# Side-chain replacements in a nanobody against a DUF6922 protein

The surface covered by the binder was a largely helical patch on a DUF6922 domain-containing protein from the Microgenomates group. It combined aromatic and aliphatic side chains with loops bearing arginines.

Target sequence: MGMVPKRLQAVLWSVGTDKLDLQRDKDYIIHQILAYGRWEDIKWLFSTYGMSQVKDVFVKHPAKDYYPAGFKFVSKILLRVGDALDFQKYDRFAPRVIG

Starting nanobody (VHH): QVQLQESGGGLVQPGGSLRLSCAASGDTSNLFLSGWYRQAPGHQRELVAVKYFDGETDYTESVKGRFTISRDNARKMVYLQMNSLKPEDTAVYYCNALTFRGRGRGNDGDKYWGQGTQVTVSS

Structure prediction before any mutation:
Amino acid sequence: MGMVPKRLQAVLWSVGTDKLDLQRDKDYIIHQILAYGRWEDIKWLFSTYGMSQVKDVFVKHPAKDYYPAGFKFVSKILLRVGDALDFQKYDRFAPRVIG
Amino acid sequence: QVQLQESGGGLVQPGGSLRLSCAASGDTSNLFLSGWYRQAPGHQRELVAVKYFDGETDYTESVKGRFTISRDNARKMVYLQMNSLKPEDTAVYYCNALTFRGRGRGNDGDKYWGQGTQVTVSS
């Protein structure tokens, strides 16, 4: 069991870090840090969830948080899971699907 | 605010070896030294070797078995050991770093390149 460090508040701007839960808010925390985190935040992310869980969330639970270059970096370089992924599901500027 | 300095290039005979070094200086707190690229005259810059965050490596096919990338995160150094050099390895070699600035900008990484170091493999 761990808590979300206060230093991540600048990256996790939607909810106070004292109100975040590592398991309940996992998808939000992972995507926010992958999309906007500093290198130290990304290292914390990997040490907290493990590479396997981070990859799983990124692939199976996409979020529209990414600029095109950021998606390419995260998918191809950082996580190396980019084959067959549809960028439209991650594109910050793509129309959202209601429902 | 970041400077990358490659060193270790030079003129070498076919079959010879060189070890390239790249040092990062300046505001390095959010840098990740990712690997090595090269550019021959009239060609686009191409990937040579990368060492990923999880420690795995990838090499362009023409250098596999001959080149070895390594990284010293504490000293902010990345190295390329080049063995069994061939004339087709002649190029300017560049190290590459990525920045993780975060917030507002997104994690596309500003790419940083050094001035390059010339490697020439010739009789």

All structures and binding outcomes here were computed rather than measured. Numbering is sequential along each chain, not by an antibody scheme. Replacements were all in the binder, and each variant was built on and compared with the baseline, the best design so far.

## Glutamate 56 to aspartate

The starting design had no reliable placement on the target, so Glu56 in CDR2 had no assignable contacts. Predicted binding with aspartate showed a loss relative to the baseline. The shorter acid also left the placement uncertain, so contacts offered no explanation.

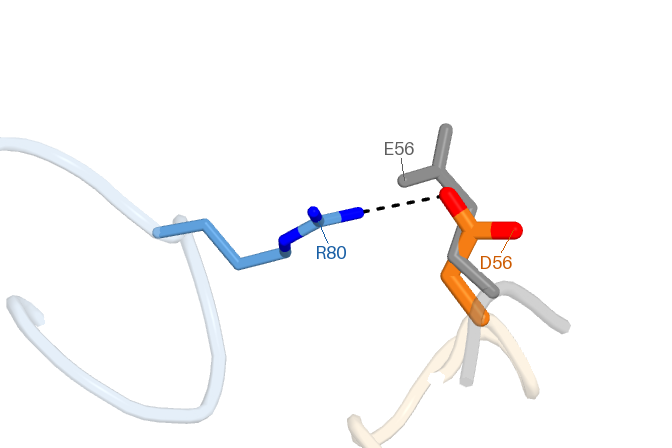
Glutamate 56 to aspartate near target Arg80, with the old side chain gray, the new one orange and target residues blue. Only one of the repeated predictions is pictured each time, with dashes for its possible hydrogen bonds; the text goes by what most predictions agree on, which may be fewer bonds.

## Aspartate 108 to glycine

Asp108 in CDR3 likewise had no assignable contacts. After its replacement, the binder showed a gain in predicted affinity and became the baseline. It now adopted a defined pose, with Gly108 grazing target Ala69 and Phe73. Removing a charged side chain may have let the loop approach this nonpolar surface.

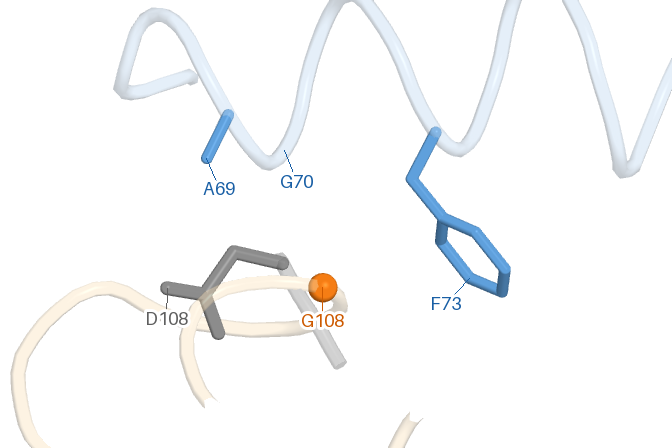
Aspartate 108 to glycine, with target Ala69, Gly70 and Phe73.

## Glycine 108 to valine

Gly108 lay just within reach of target Ala69 and Phe73. Against the baseline, the valine variant lost on predicted affinity. Its placement became uncertain. Since both aspartate and valine fared worse than glycine, the position probably needed minimal bulk or a flexible backbone.

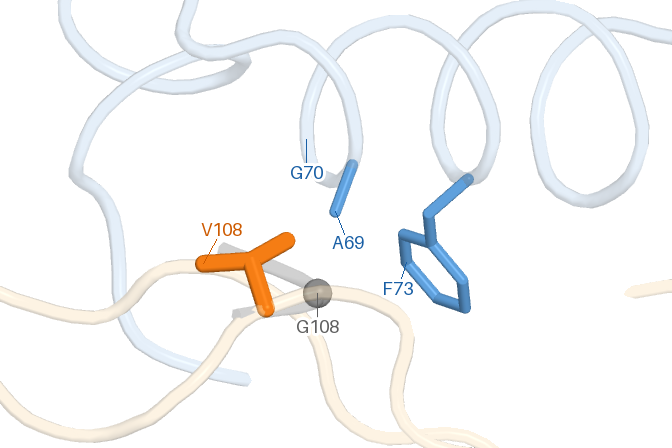
Glycine 108 to valine, with target Ala69, Gly70 and Phe73.

## Asparagine 107 to proline

Asn107 in CDR3 hydrogen-bonded to the target backbone at Leu34 and Gly37, made a backbone-to-backbone bond with Ala35, and rested against Ala35, Tyr36 and Phe73. The computed interface with proline was far worse than the baseline's. No dependable pose remained. Proline cannot donate hydrogen bonds, and the loop, as it then stood, may have relied on them.

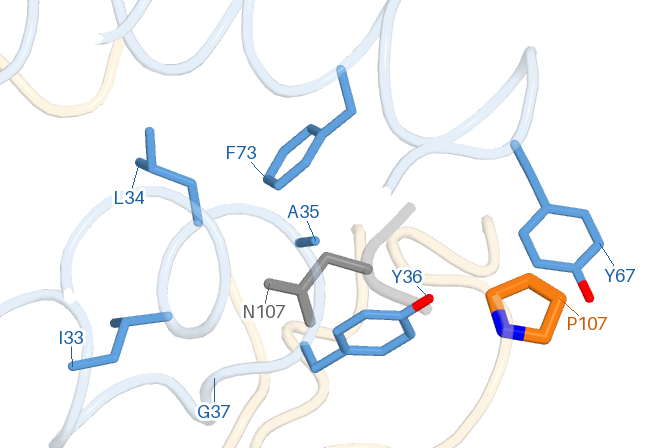
Asparagine 107 to proline, laid onto the earlier design's pose, with target Ile33 to Gly37, Tyr67 and Phe73.

## Phenylalanine 100 to arginine and glycine 104 to lysine

In CDR3, Phe100 nestled against target Arg38, Trp39, Ile42 and Phe73, while Gly104 brushed Tyr67. Predicted binding for the pair was about level with the baseline, which was retained.

Arg100 kept those packing partners and hydrogen-bonded to the backbone of target Leu34 and Ala35, while Lys104 made no lasting contact. The pose shifted: binder Asn107 gained a bond to the target's Tyr36 backbone, but binder Phe32 and Tyr52 left target Ile77, and binder Leu98 left target Phe73. New polar bonds may have offset lost packing.

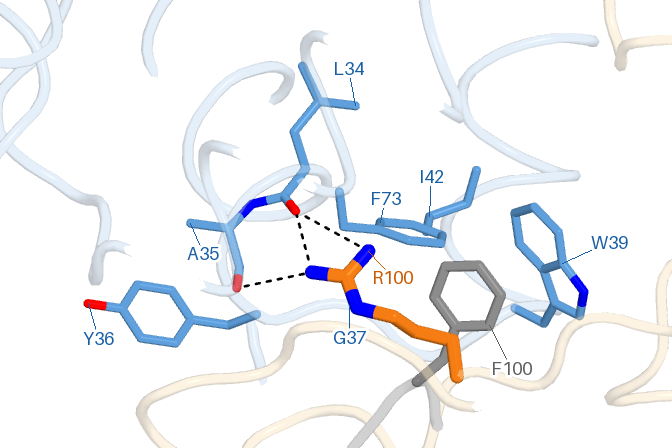
Phenylalanine 100 to arginine, with target Leu34 to Gly37, Trp39, Ile42 and Phe73.

## Phenylalanine 100 to leucine and asparagine 107 to glycine

Phe100 occupied the target's Trp39 and Ile42 patch, and Asn107 bonded to the nearby target backbone. After both replacements, predicted affinity fell below the baseline. The pose was no longer well defined. Losing the ring, the amide or both could have been responsible.

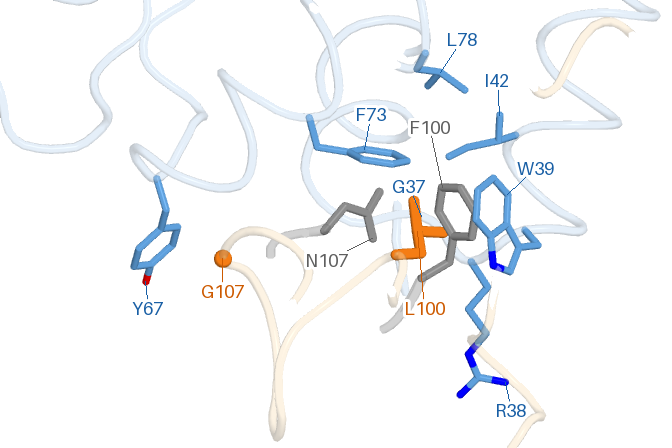
Phenylalanine 100 to leucine and asparagine 107 to glycine, with target residues including Gly37, Trp39, Ile42 and Phe73.

## Phenylalanine 100 to tyrosine

This replacement added a hydroxyl to the ring lying against target Arg38, Trp39, Ile42 and Phe73. The variant lost to the baseline on modelled affinity. It had no reliable pose. Arginine had been tolerated in a paired variant, so the hydroxyl's fixed position on a rigid ring was a likelier problem than polarity alone.

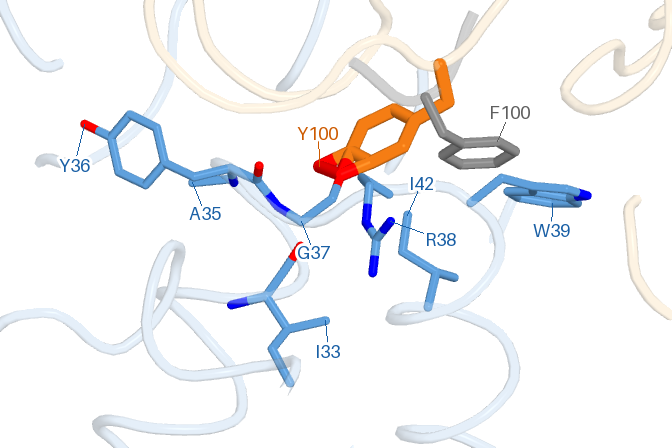
Phenylalanine 100 to tyrosine, with target Ile33, Ala35 to Trp39, and Ile42.

## Tyrosine 52 to glutamine

Tyr52 in CDR2 leaned on target Ile77 and Arg80. The computed interface with glutamine was worse than the baseline's. Placement again became uncertain, perhaps because a flexible amide could not replace a broad ring against isoleucine and arginine.

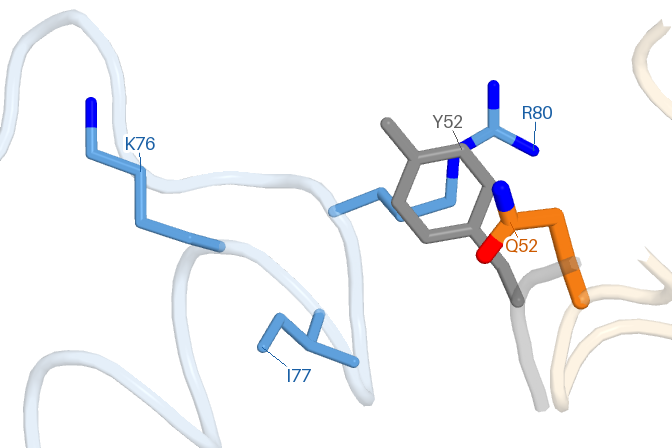
Tyrosine 52 to glutamine, with target Lys76, Ile77 and Arg80.

## Glycine 109 to tyrosine

Gly109 in CDR3 had no consistent contact with the target. Predicted binding with tyrosine showed a gain, and this variant became the baseline. The ring settled against target Phe73 and Ile77, probably helping by covering nonpolar surface.

Binder Phe53 exchanged target Ile42 for Met51, and binder Asn107 gained a backbone-to-backbone bond with target Gly70. Binder Tyr52 lost its packing with target Ile77, as did binder Glu56 with target Arg80.

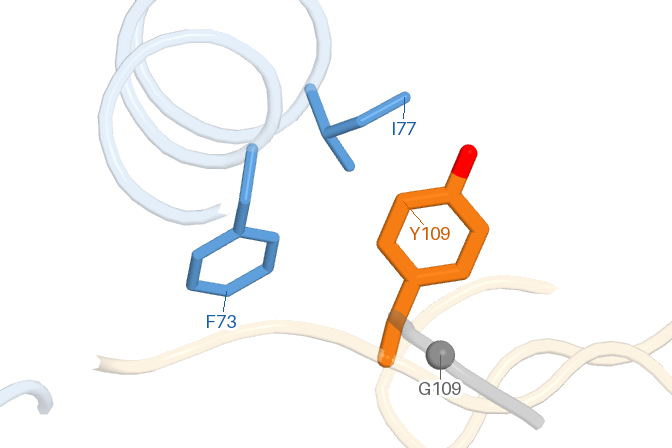
Glycine 109 to tyrosine, with the old binder laid onto the new pose beside target Phe73 and Ile77.

## Asparagine 107 to arginine

Asn107 now bonded to the target backbone at Leu34, Gly37 and Gly70 and lay against Tyr36 and Phe73. With arginine, predicted affinity was on a par with the baseline, which stayed. Arg107 bonded to the backbone of target Ile33, Leu34, Ala35 and Gly37 and touched Ala35, Tyr36 and Gly70. It apparently traded the Phe73 contact and Gly70 bond for interactions of similar value.

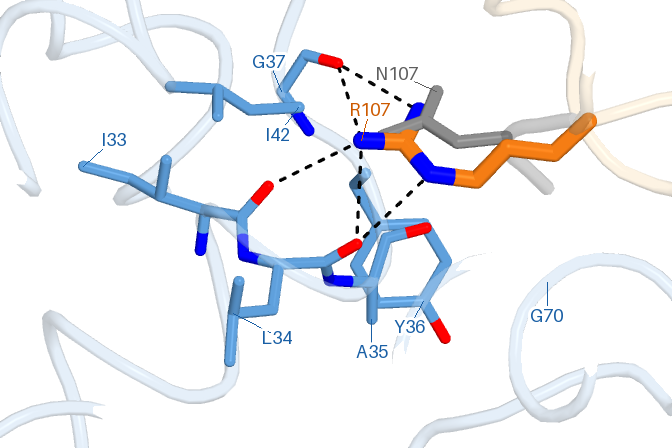
Asparagine 107 to arginine, with target Ile33 to Gly37, Ile42 and Gly70.

## Asparagine 107 to proline with Tyr109 present

The starting point was again Asn107, with its bonds to target Leu34, Gly37 and Gly70. Against the baseline, the proline variant won on predicted affinity and was carried forward. Pro107 fitted against target Ala35, Gly70 and Phe73, and binder Asn30 gained contact with target Trp39.

Only Tyr109 distinguished this from the earlier proline variant. Its packing may have secured the loop enough to make the hydrogen bonds dispensable, letting proline contribute rigidity and nonpolar contact.

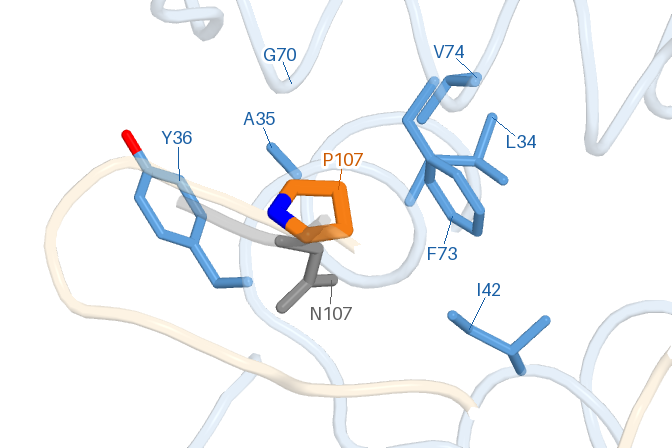
Asparagine 107 to proline, with target Leu34 to Tyr36, Ile42, Gly70, Phe73 and Val74.

## Glutamate 56 to aspartate and arginine 103 to alanine

Glu56 only skimmed target Arg80, and Arg103 in CDR3 had no persistent contact. The pair's computed interface was about equal to the baseline's, and neither replacement was kept. Asp56 formed a salt bridge with Arg80, while Ala103 stayed clear of the target. Either both changes mattered little or their effects cancelled.

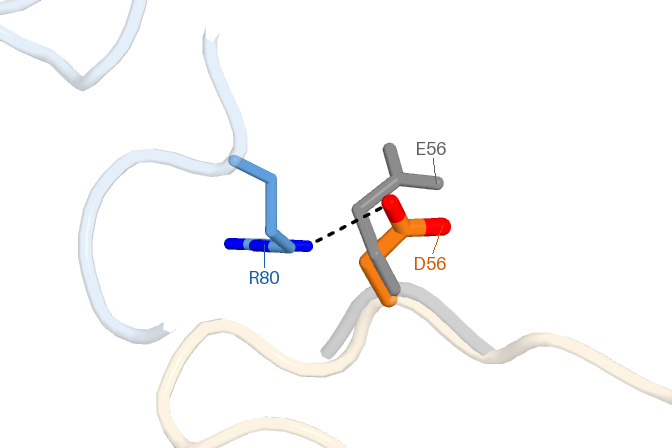
Glutamate 56 to aspartate, with target Arg80.

## Arginine 103 to alanine

Here Arg103, with no steady partner on the target, was replaced alone. Predicted binding matched the baseline, which was retained. Alanine made no regular contact either, suggesting that this side chain contributed little.

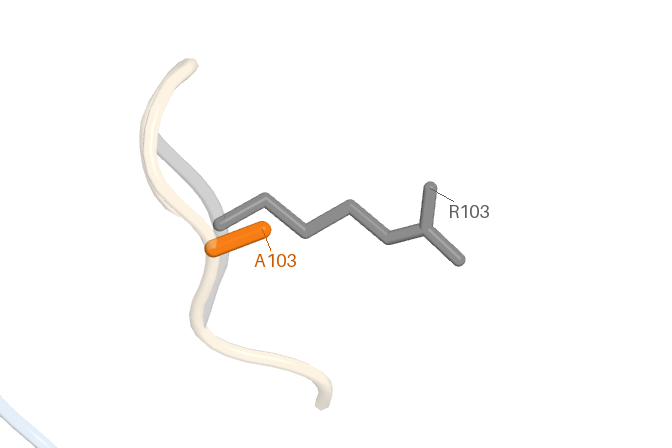
Arginine 103 to alanine, with no target residue close enough to draw.

## Arginine 105 to glycine

Arg105 in CDR3 rested on target Tyr67. After replacement with glycine, expected affinity was about the same, and the baseline stood. Gly105 only grazed the ring, so the arginine's packing was probably peripheral.

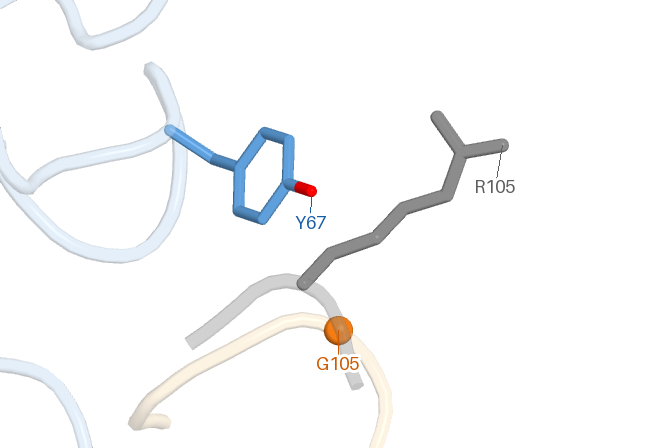
Arginine 105 to glycine, with target Tyr67.

## Glutamate 56 to aspartate with Pro107, Gly108 and Tyr109 present

Glu56, lightly touching target Arg80, was now replaced alone. The variant tied with the baseline on predicted affinity and was not kept. Asp56 again formed the salt bridge, whose benefit may have been offset by the cost of shedding water. Aspartate had thus improved neither this design nor the starting one.

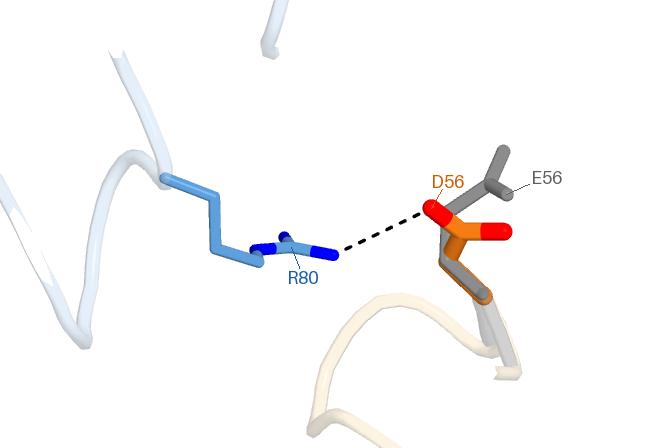
Glutamate 56 to aspartate, with target Arg80.

## Phenylalanine 32 to valine and aspartate 58 to lysine

Phe32 in CDR1 contacted target Trp39, Phe73 and Ile77, while Asp58 in CDR2 had no stable contact. The pair's computed interface was better than the baseline's, and both replacements were carried forward. Val32 kept Trp39 and Phe73 but released Ile77, and Lys58 remained off the target. Relieved crowding or altered charge could have helped, but neither replacement was tested alone.

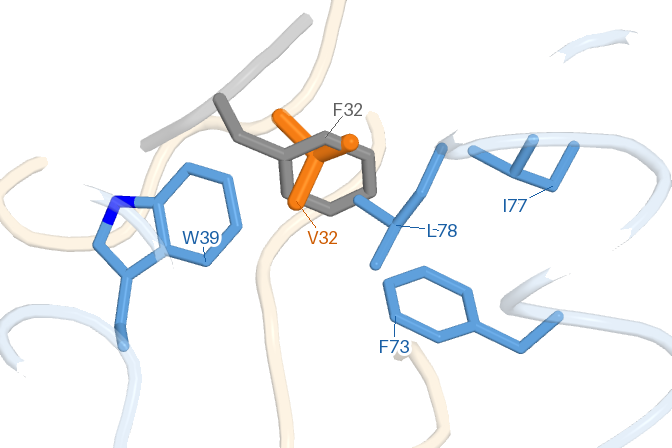
Phenylalanine 32 to valine, with target Trp39, Phe73, Ile77 and Leu78.

## Valine 32 to serine and phenylalanine 100 to tryptophan

Val32 and Phe100 both touched target Trp39 and Phe73, with Phe100 also reaching Arg38 and Ile42. Predicted binding for the pair showed a large loss relative to the baseline.

Ser32 retained only Trp39, while Trp100 lost Arg38 and bonded to the target's Gly37 backbone. Binder Pro107 came away from target Gly70 and Phe73, and binder Arg105 from target Tyr67. New contacts of binder Leu33 with target Ile77 and binder Arg103 with target Tyr36 did not compensate. The larger ring may have displaced CDR3, or serine may have weakened the nonpolar cluster.

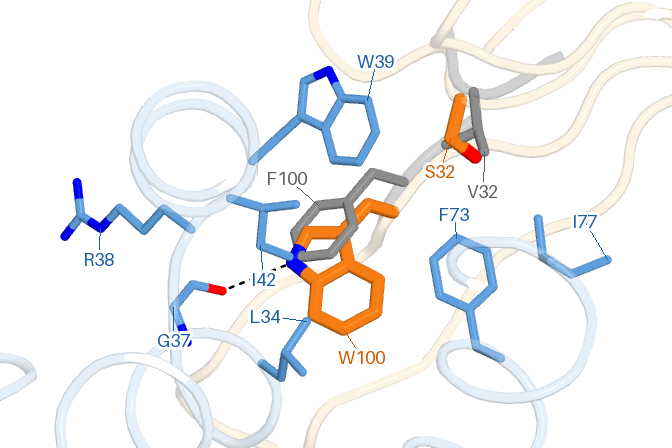
Valine 32 to serine and phenylalanine 100 to tryptophan, with target residues including Gly37, Arg38, Trp39, Ile42 and Phe73.

## The resulting design

The best design carried Val32, Lys58, Pro107, Gly108 and Tyr109. It was predicted to bind far better than the start, with a confidently modelled interface.

Its sequence: QVQLQESGGGLVQPGGSLRLSCAASGDTSNLVLSGWYRQAPGHQRELVAVKYFDGETKYTESVKGRFTISRDNARKMVYLQMNSLKPEDTAVYYCNALTFRGRGRGPGYDKYWGQGTQVTVSS

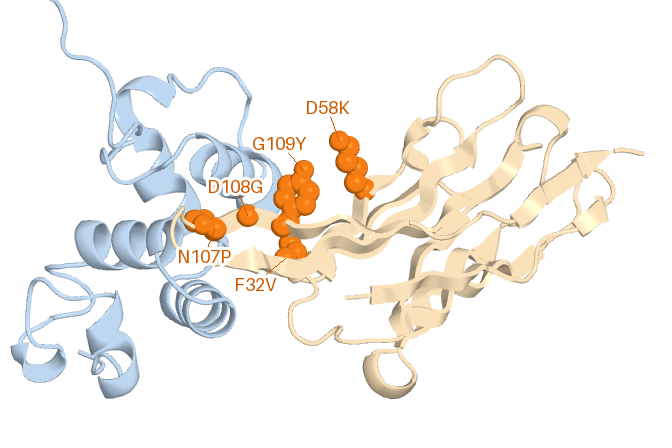
The whole final complex, with the target pale blue, the binder pale orange and side chains that differ from the start as orange spheres.

## What the predictions favored

The predictions favored nonpolar coverage of target Trp39 and Phe73. Binder Val32 and Phe100 touched both, while Pro107 and Tyr109 also met Phe73. Position 100 suited phenylalanine, with arginine tolerated in one pairing. Position 108 favored glycine, 109 an aromatic ring, and 107 proline only once Tyr109 was present.

Alongside this core, binder Tyr52 lay on target Arg80 and was preferred to glutamine. Binder Phe53 covered target Trp39, Phe46, Met51 and Leu78, binder Leu98 covered target Ile77, and binder Asp54 and Glu56 formed salt bridges with Arg80. Positions 53, 54 and 98 were never varied.

The predictions disfavored aspartate or valine at 108, tyrosine at 100, and the pairings of Leu100 with Gly107 and Ser32 with Trp100. Arginines 103 and 105 appeared dispensable, and added hydrogen bonds or salt bridges did not by themselves raise predicted affinity.